The target was the antirestriction protein from Pseudoduganella ginsengisoli.

Target sequence: MICRPGVVPRSLLPEIPMSNENRPITAAVIPEESRLEALPQAFGLAGLWVESMTYGFMRNIDPTYTGGYWDFFNLSNNGFYMAIQNGKPQRISTPNGYEAQVSADAAGIIASLYALGNLANRTEKDLFIEKYHQLMDYARTHPERGEILAAVD

Starting minibinder sequence: MIDELELYRELRAKLRKAESNSQDFLDAFKGVDFKEFFRAIESGDIEKVIELFDEMIEGMGEAEARRRRQ

Folding the sequences together gives this model.
Amino acid sequence: MICRPGVVPRSLLPEIPMSNENRPITAAVIPEESRLEALPQAFGLAGLWVESMTYGFMRNIDPTYTGGYWDFFNLSNNGFYMAIQNGKPQRISTPNGYEAQVSADAAGIIASLYALGNLANRTEKDLFIEKYHQLMDYARTHPERGEILAAVD
Amino acid sequence: MIDELELYRELRAKLRKAESNSQDFLDAFKGVDFKEFFRAIESGDIEKVIELFDEMIEGMGEAEARRRRQ
Repeated sequence: MICRPGVVPRSLLPEIPMSNENRPITAAVIPEESRLEALPQAFGLAGLWVESMTYGFMRNIDPTYTGGYWDFFNLSNNGFYMAIQNGKPQRISTPNGYEAQVSADAAGIIASLYALGNLANRTEKDLFIEKYHQLMDYARTHPERGEILAAVD
Repeated sequence: MIDELELYRELRAKLRKAESNSQDFLDAFKGVDFKEFFRAIESGDIEKVIELFDEMIEGMGEAEARRRRQ
């Protein structure tokens, strides 16, 4: 038996309720003292790719990007994203031809979605597929959801 | 036993250095065989993981050198 005593096997739990879109998904910044451990804890060695590709996609969507200090966020649905700490609004131009001015938070979500989506498509690993959808679920309830969804469409 | 967090930090430092020397490091990721990376990780073949990572870093340098020749 692969289950520990007292743990209900997953197959005995009900299906995910269809009303989960009414529960808010919250974002929590990962504290500085835990920040550089967050990626390997969430992604193992693949965290190297998540971090670097997010930076690369930010440079791709905003040619004026010259770096900055990034916060890492855990989402209450087990998602993850990165965004420039205290960043100014940015003008972005995404590969699908969409252009908008967005907050630094929204720009970070967009760059993170491009990185996770690229890794999901190229690895086909559930890890990246799940993280991509968890971040998309957060994005659908974000104040800038119109811009974010259009940018990654 | 390999300290995976220490390995992560070492590889990250190499990657961050390579990125600071390249203006288009995202292009280098286009050629990476991530499926081979995951096979090596899942099999515990740490030497292969490091080899594939170093090949990725070398690719970033080649892309930057090619760009500078243009």

All structures and effects described here came from computation, and none was measured in an experiment.

The first design changed binder lysine 30 to arginine, in helix 2, where Lys30 made a backbone hydrogen bond to target Arg122. The substitution made predicted binding no different. Arg30 kept the same bond, probably because a backbone contact depends little on which long, basic side chain is attached. The starting sequence remained the working design.

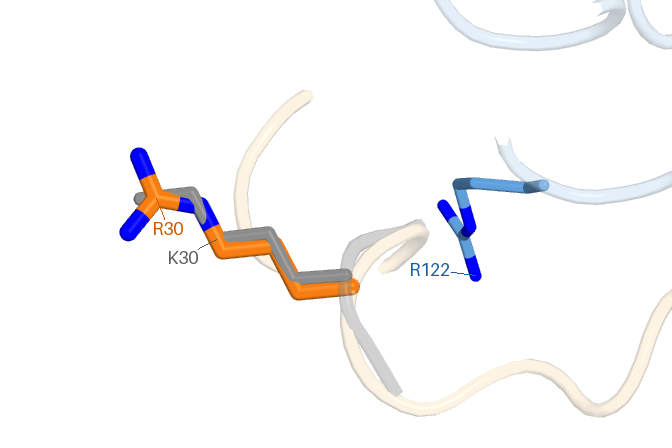
Binder lysine 30 to arginine beside target Arg122, with the old side chain in gray, the new one in orange and the target in blue. Throughout, dashed lines are the polar contacts of just the one model drawn; only those that persist from model to model count as bonds in the text.

Next came binder phenylalanine 53 to alanine, in helix 4. Phe53 rested against target Leu48. With alanine, the modelled association with the target seemed to deteriorate. Ala53 touched target Trp49 instead, and new contacts appeared elsewhere, including a backbone hydrogen bond from binder Ser22 to target Arg59. These apparently could not make up for the hydrophobic bulk of the ring. Phe53 was kept.

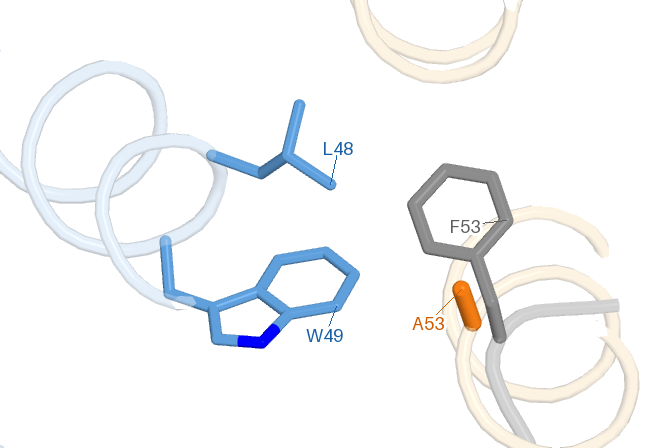
Binder phenylalanine 53 to alanine, with target Leu48 and Trp49.

In helix 1, binder leucine 15 was changed to methionine. Leu15 lay against target Leu48 and Ser52. Checked in silico, this looked like a wash. Met15 held on to target Leu48 and traded Ser52 for Trp49, suggesting that a flexible hydrophobic side chain of similar size could find equivalent packing. The working design was unchanged.

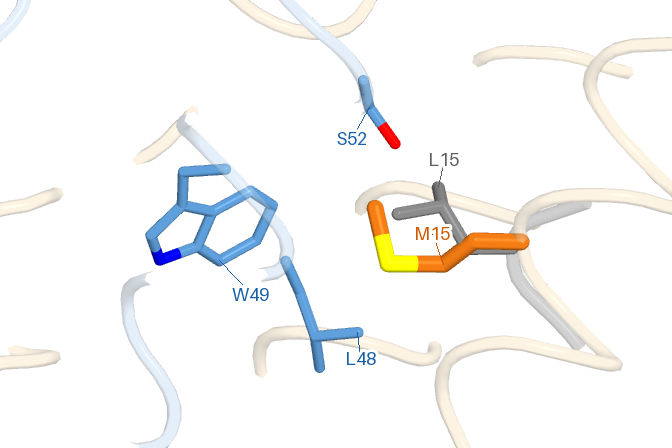
Binder leucine 15 to methionine, with target Leu48, Trp49 and Ser52.

Binder phenylalanine 38 to alanine altered a helix 3 residue that contacted target Ala46, Trp49, Thr123, Lys125 and Phe128. For this variant, the interface was predicted to bind no differently. Ala38 reached only target Lys125, while binder Lys35 gained contact with target Glu124 and binder Ile41 with target Ala46. Either the neighbours compensated or the ring contributed less than its many contacts implied. The substitution was not carried forward.

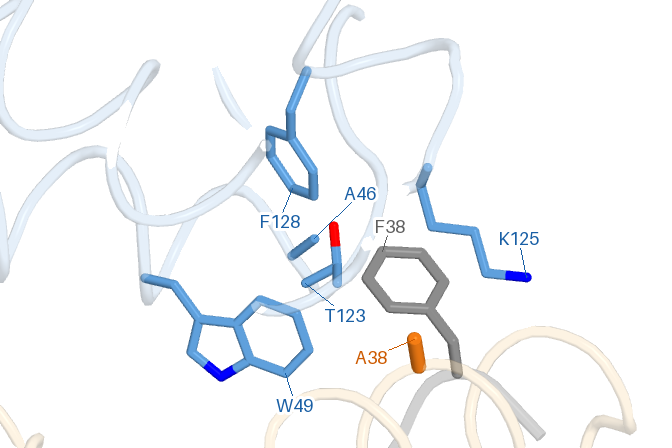
Binder phenylalanine 38 to alanine, with target Ala46, Trp49, Thr123, Lys125 and Phe128.

The following design took binder leucine 11 to tryptophan, at a helix 1 position touching target Leu48. Predicted affinity stayed about the same. Trp11 still touched only that leucine, and binder Leu15 lost its contact with target Ser52. There seemed to be room for the large indole ring but no new partner for it, and Leu11 stayed.

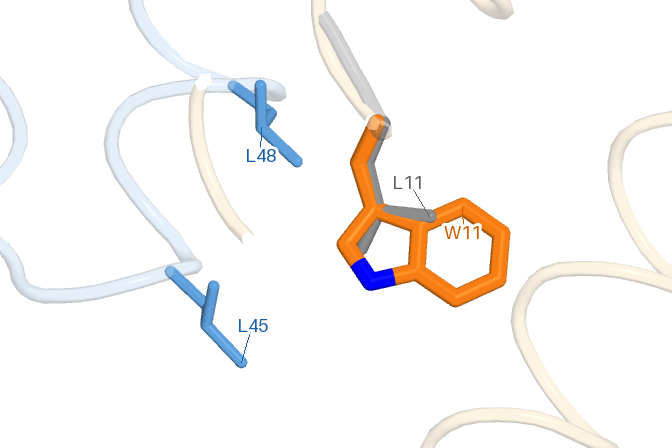
Binder leucine 11 to tryptophan, with target Leu45 and Leu48.

Binder phenylalanine 29 was then changed to tyrosine. From helix 2, Phe29 sat against target Trp49, Ser52 and Met53 and made a backbone hydrogen bond to target Arg122. The substitution made predicted binding stronger. Tyr29 retained those contacts and added a hydrogen bond to target Ser52. Nearby, binder Leu26 gained contact with target Met53, and binder Lys30 lost its backbone bond to target Arg122. The likely benefit was a hydroxyl that found a polar partner while the ring kept its packing. This became the working design.

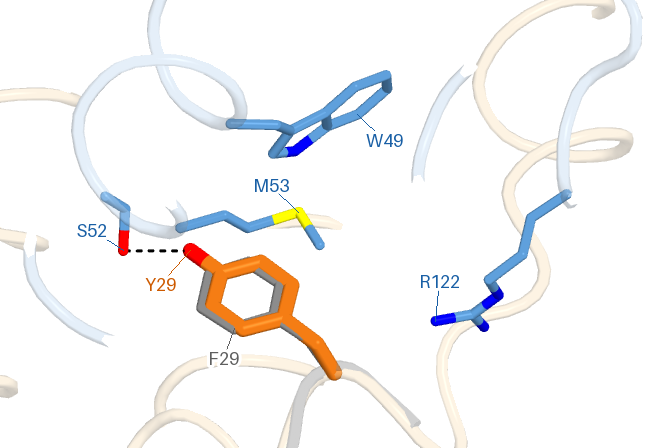
Binder phenylalanine 29 to tyrosine, with target Trp49, Ser52, Met53 and Arg122.

On that background, binder phenylalanine 34 was changed to leucine. Phe34, in helix 3, nestled among target Trp49, Leu119, Arg122 and Thr123. With leucine, the computed association appeared to weaken. Leu34 no longer reached target Leu119, and the hydrogen bond between binder Tyr29 and target Ser52 was among the contacts lost elsewhere. The shorter, branched side chain may have underfilled the site and unsettled the neighbouring helix. Phe34 was retained.

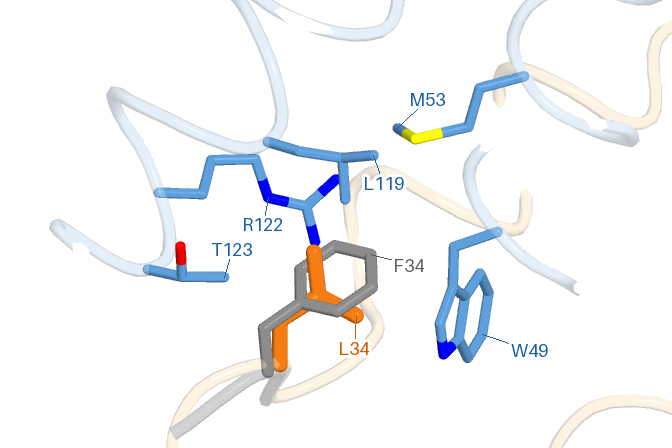
Binder phenylalanine 34 to leucine, with target Trp49, Met53, Leu119, Arg122 and Thr123.

Binder glutamate 19 to lysine reversed a charge in helix 1, where Glu19 touched target Ser52 and hydrogen bonded to it. In silico, this looked like a downgrade. Lys19 found no lasting contact with the target, and binder Leu15 and Arg16 parted from target Ser52 and Tyr55, respectively. A carboxylate can accept a hydrogen bond from serine and a charged lysine cannot, which plausibly explained the result. The working design kept Glu19.

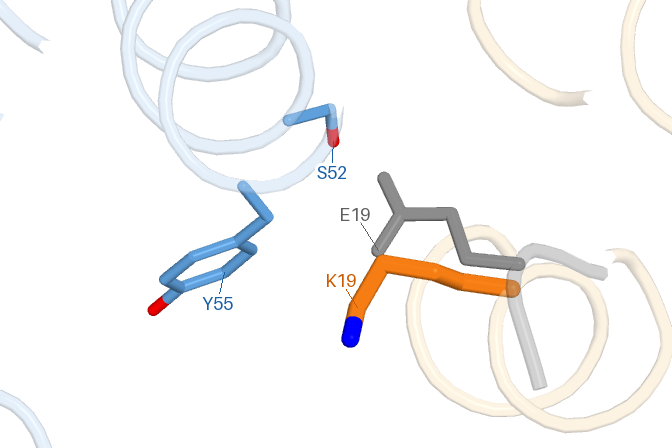
Binder glutamate 19 to lysine, with target Ser52 and Tyr55.

Also in helix 1, binder tyrosine 8 was changed to lysine. Tyr8 fitted against target Pro40, Gly44, Leu45, Gly47 and Leu48 and hydrogen bonded to the backbone of the last two. For this variant, the interface was predicted to bind far worse. The binder could not be placed reliably on the target, so no new contacts could be assigned. Lysine presumably replaced neither the flat packing surface of the ring nor its precisely held hydroxyl. The substitution was dropped.

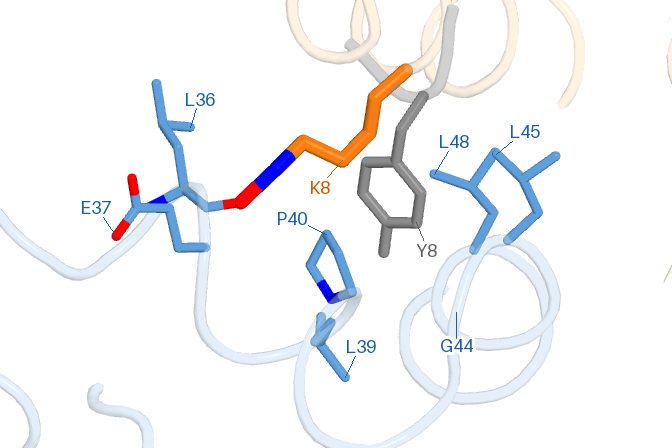
Binder tyrosine 8 to lysine, with target Leu36, Glu37, Leu39, Pro40, Gly44, Leu45 and Leu48.

Binder lysine 30 to arginine came up again, now alongside Tyr29, where Lys30 only grazed target Arg122. Predicted affinity was essentially unchanged. Arg30 made equally marginal contact, suggesting that neither side chain did much at the interface. Lys30 stayed.

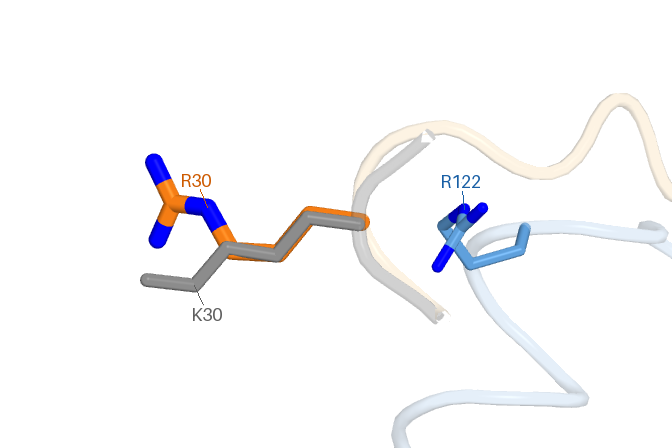
Binder lysine 30 to arginine in the Tyr29 background, with target Arg122.

The next design changed binder leucine 26 to phenylalanine, in helix 2. Leu26 covered target Met53, Gly56 and Phe57. The substitution made modelled binding weaker. Phe26 kept target Phe57 and reached Asn60 but left Met53 and Gly56. Among other shifts, the adjacent binder Phe25 lost target Tyr55 and picked up Met53. The ring was probably too bulky for the close approach that leucine made over the target glycine, and it was not adopted.

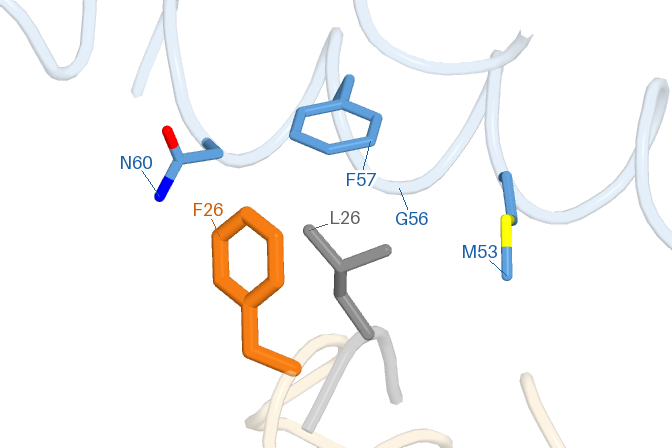
Binder leucine 26 to phenylalanine, with target Met53, Gly56, Phe57 and Asn60.

Binder valine 32 to aspartate fell in the loop between helices 2 and 3, where Val32 made a backbone hydrogen bond to target Arg122. With aspartate, the predicted association seemed to deteriorate sharply. Asp32 had no stable contact with the target, and binder Phe25 moved from target Tyr55 and Gly56 to Ser52 and Met53. Although an acid can pair with arginine, no salt bridge formed. A charge in place of the nonpolar valine may have disturbed the loop and the seating of helix 2. Val32 was kept.

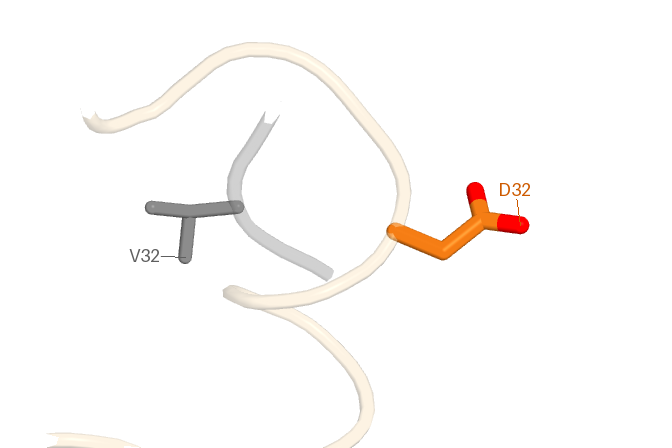
Binder valine 32 to aspartate, with the old binder laid onto the new pose and no target residue near enough to draw.

In helix 3, binder glutamate 42 was changed to isoleucine. Glu42 formed a salt bridge with target Lys125. The computational check showed neither an upgrade nor a downgrade. Ile42 merely brushed that lysine, so the salt bridge appeared dispensable, as ion pairs often are when water competes for them. The working design stood.

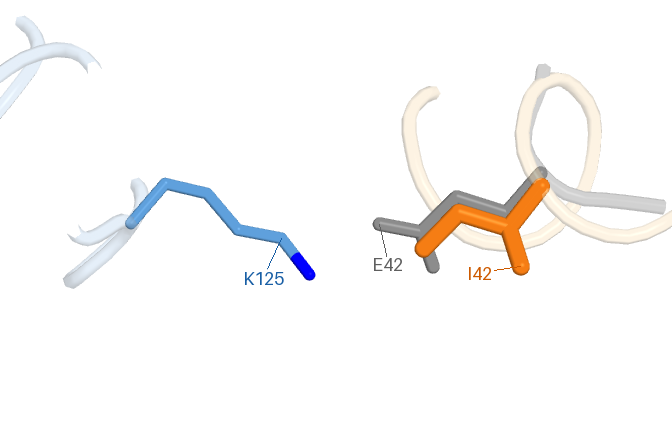
Binder glutamate 42 to isoleucine, with target Lys125.

Binder tyrosine 8 to isoleucine returned to the ring that lay between target Pro40 and Leu48 and bonded to the backbone of target Gly47 and Leu48. The modelled interface of this variant bound far worse. Ile8 touched only target Pro40 and Leu45 and made no hydrogen bonds, while binder Leu5 and Leu7 lost their respective contacts with those same residues. Taken with the lysine result, this suggested that the site needed the reach and hydroxyl of tyrosine, and that hydrophobicity alone was insufficient. Tyr8 remained.

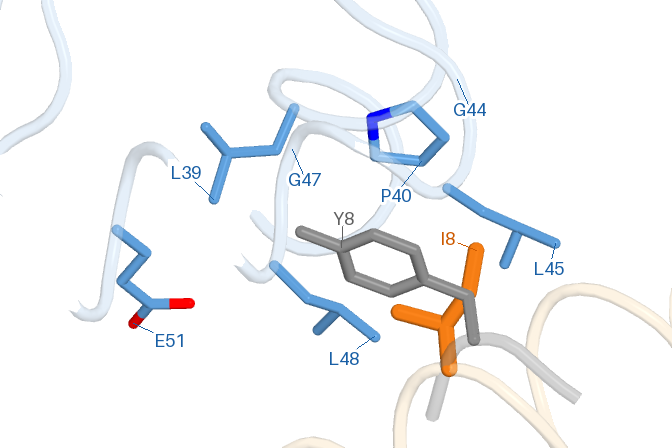
Binder tyrosine 8 to isoleucine, with target Leu39, Pro40, Gly44, Leu45, Gly47, Leu48 and Glu51.

Binder glutamate 19 to methionine then replaced the helix 1 hydrogen bond partner of target Ser52. Predicted affinity went down. Met19 leaned on target Ser52 and Tyr55 without a hydrogen bond, and binder Arg16 lost its own contact with that tyrosine. Both lysine and methionine had given up the bond to the serine, making its loss a likelier cause than positive charge alone. Glu19 was again retained.

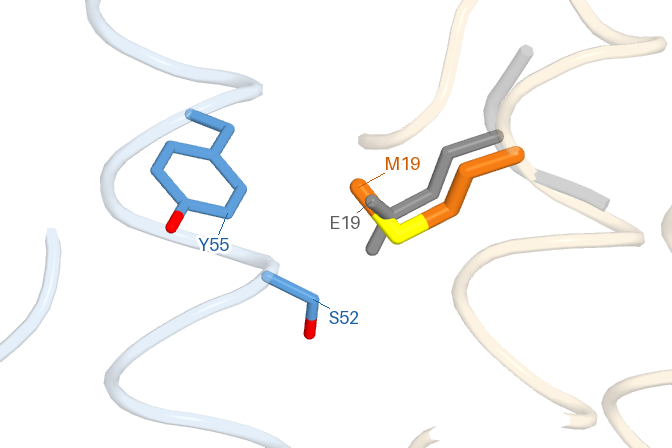
Binder glutamate 19 to methionine, with target Ser52 and Tyr55.

Another design changed binder phenylalanine 38 to leucine, at the helix 3 position facing target Ala46, Trp49, Thr123, Lys125 and Phe128. The substitution made computed binding stronger. Leu38 kept target Trp49, Thr123 and Lys125. Binder Lys35 gained contact with target Thr123, and binder Lys30 recovered its backbone bond to target Arg122. Since alanine had been neutral here, leucine may have offered a useful middle size, letting its neighbours settle while preserving packing that alanine lacked. The working design now carried Tyr29 and Leu38.

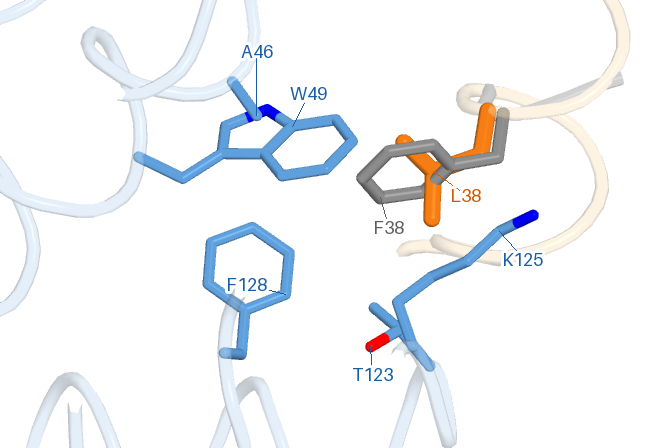
Binder phenylalanine 38 to leucine, with target Ala46, Trp49, Thr123, Lys125 and Phe128.

Binder phenylalanine 34 to methionine followed, with Phe34 still contacting target Trp49, Leu119, Arg122 and Thr123. With methionine, the predicted association seemed to hold. Met34 exchanged target Thr123 for Met53 and kept the others, though binder Lys30 lost its backbone bond. Unlike leucine in the earlier background, methionine reached target Leu119, so length may have mattered more here than aromaticity. The working design kept Phe34.

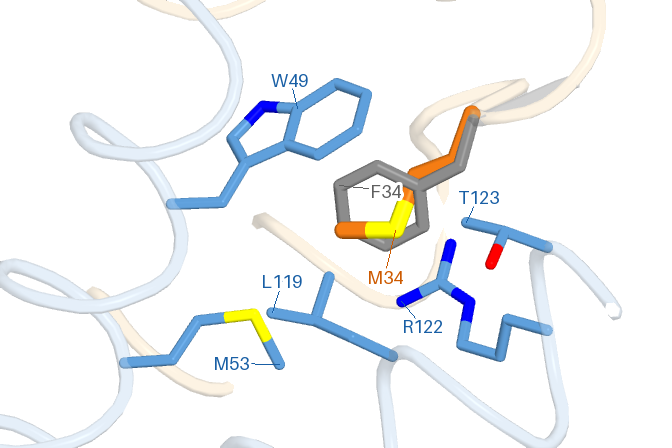
Binder phenylalanine 34 to methionine, with target Trp49, Met53, Leu119, Arg122 and Thr123.

Binder leucine 15 to methionine was repeated on this working design, in which Leu15 again touched target Leu48 and Ser52. Checked in silico, it looked like a wash. Met15 contacted only target Leu48, while gains elsewhere included a salt bridge from binder Arg16 to target Glu51. The contacts did not explain why those gains brought no net benefit. Leu15 stayed.

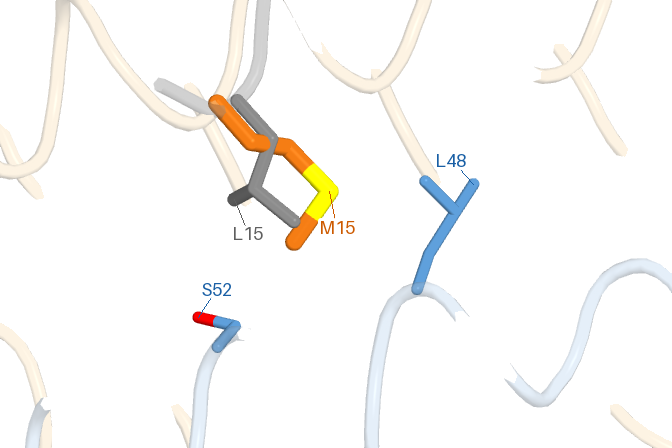
Binder leucine 15 to methionine, with target Leu48 and Ser52.

The best design overall combined phenylalanine 29 to tyrosine with phenylalanine 38 to leucine. It was predicted to bind better than the starting minibinder, and its interface was modelled with confidence.

Final sequence: MIDELELYRELRAKLRKAESNSQDFLDAYKGVDFKEFLRAIESGDIEKVIELFDEMIEGMGEAEARRRRQ

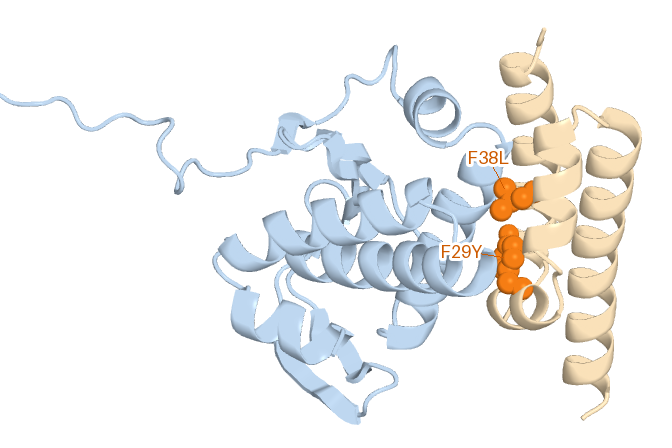
The whole final complex, with the target in pale blue, the binder in pale orange and the substituted binder side chains Tyr29 and Leu38 as orange spheres.

The predictions favored a binder that covered the hydrophobic surface around target Leu45, Leu48, Trp49 and Met53 and placed hydrogen bonds within that packing. The most sensitive binder positions tested were Tyr8, which bonded to the backbone of target Gly47 and Leu48, and Val32, in the loop beside target Arg122. Target Ser52 was best served by two polar partners, binder Glu19 and Tyr29. The hydrophobic binder positions each had a preferred size: leucine over phenylalanine at 26 and 38, the reach of phenylalanine or methionine at 34, and phenylalanine over alanine at 53. Binder positions 11, 15, 30 and 42 tolerated the substitutions tried without gaining from them. The predictions argued against replacing the tyrosine at 8, putting an acid at 32, giving up the hydrogen bond at 19, enlarging 26, or shortening the side chains at 34 and 53.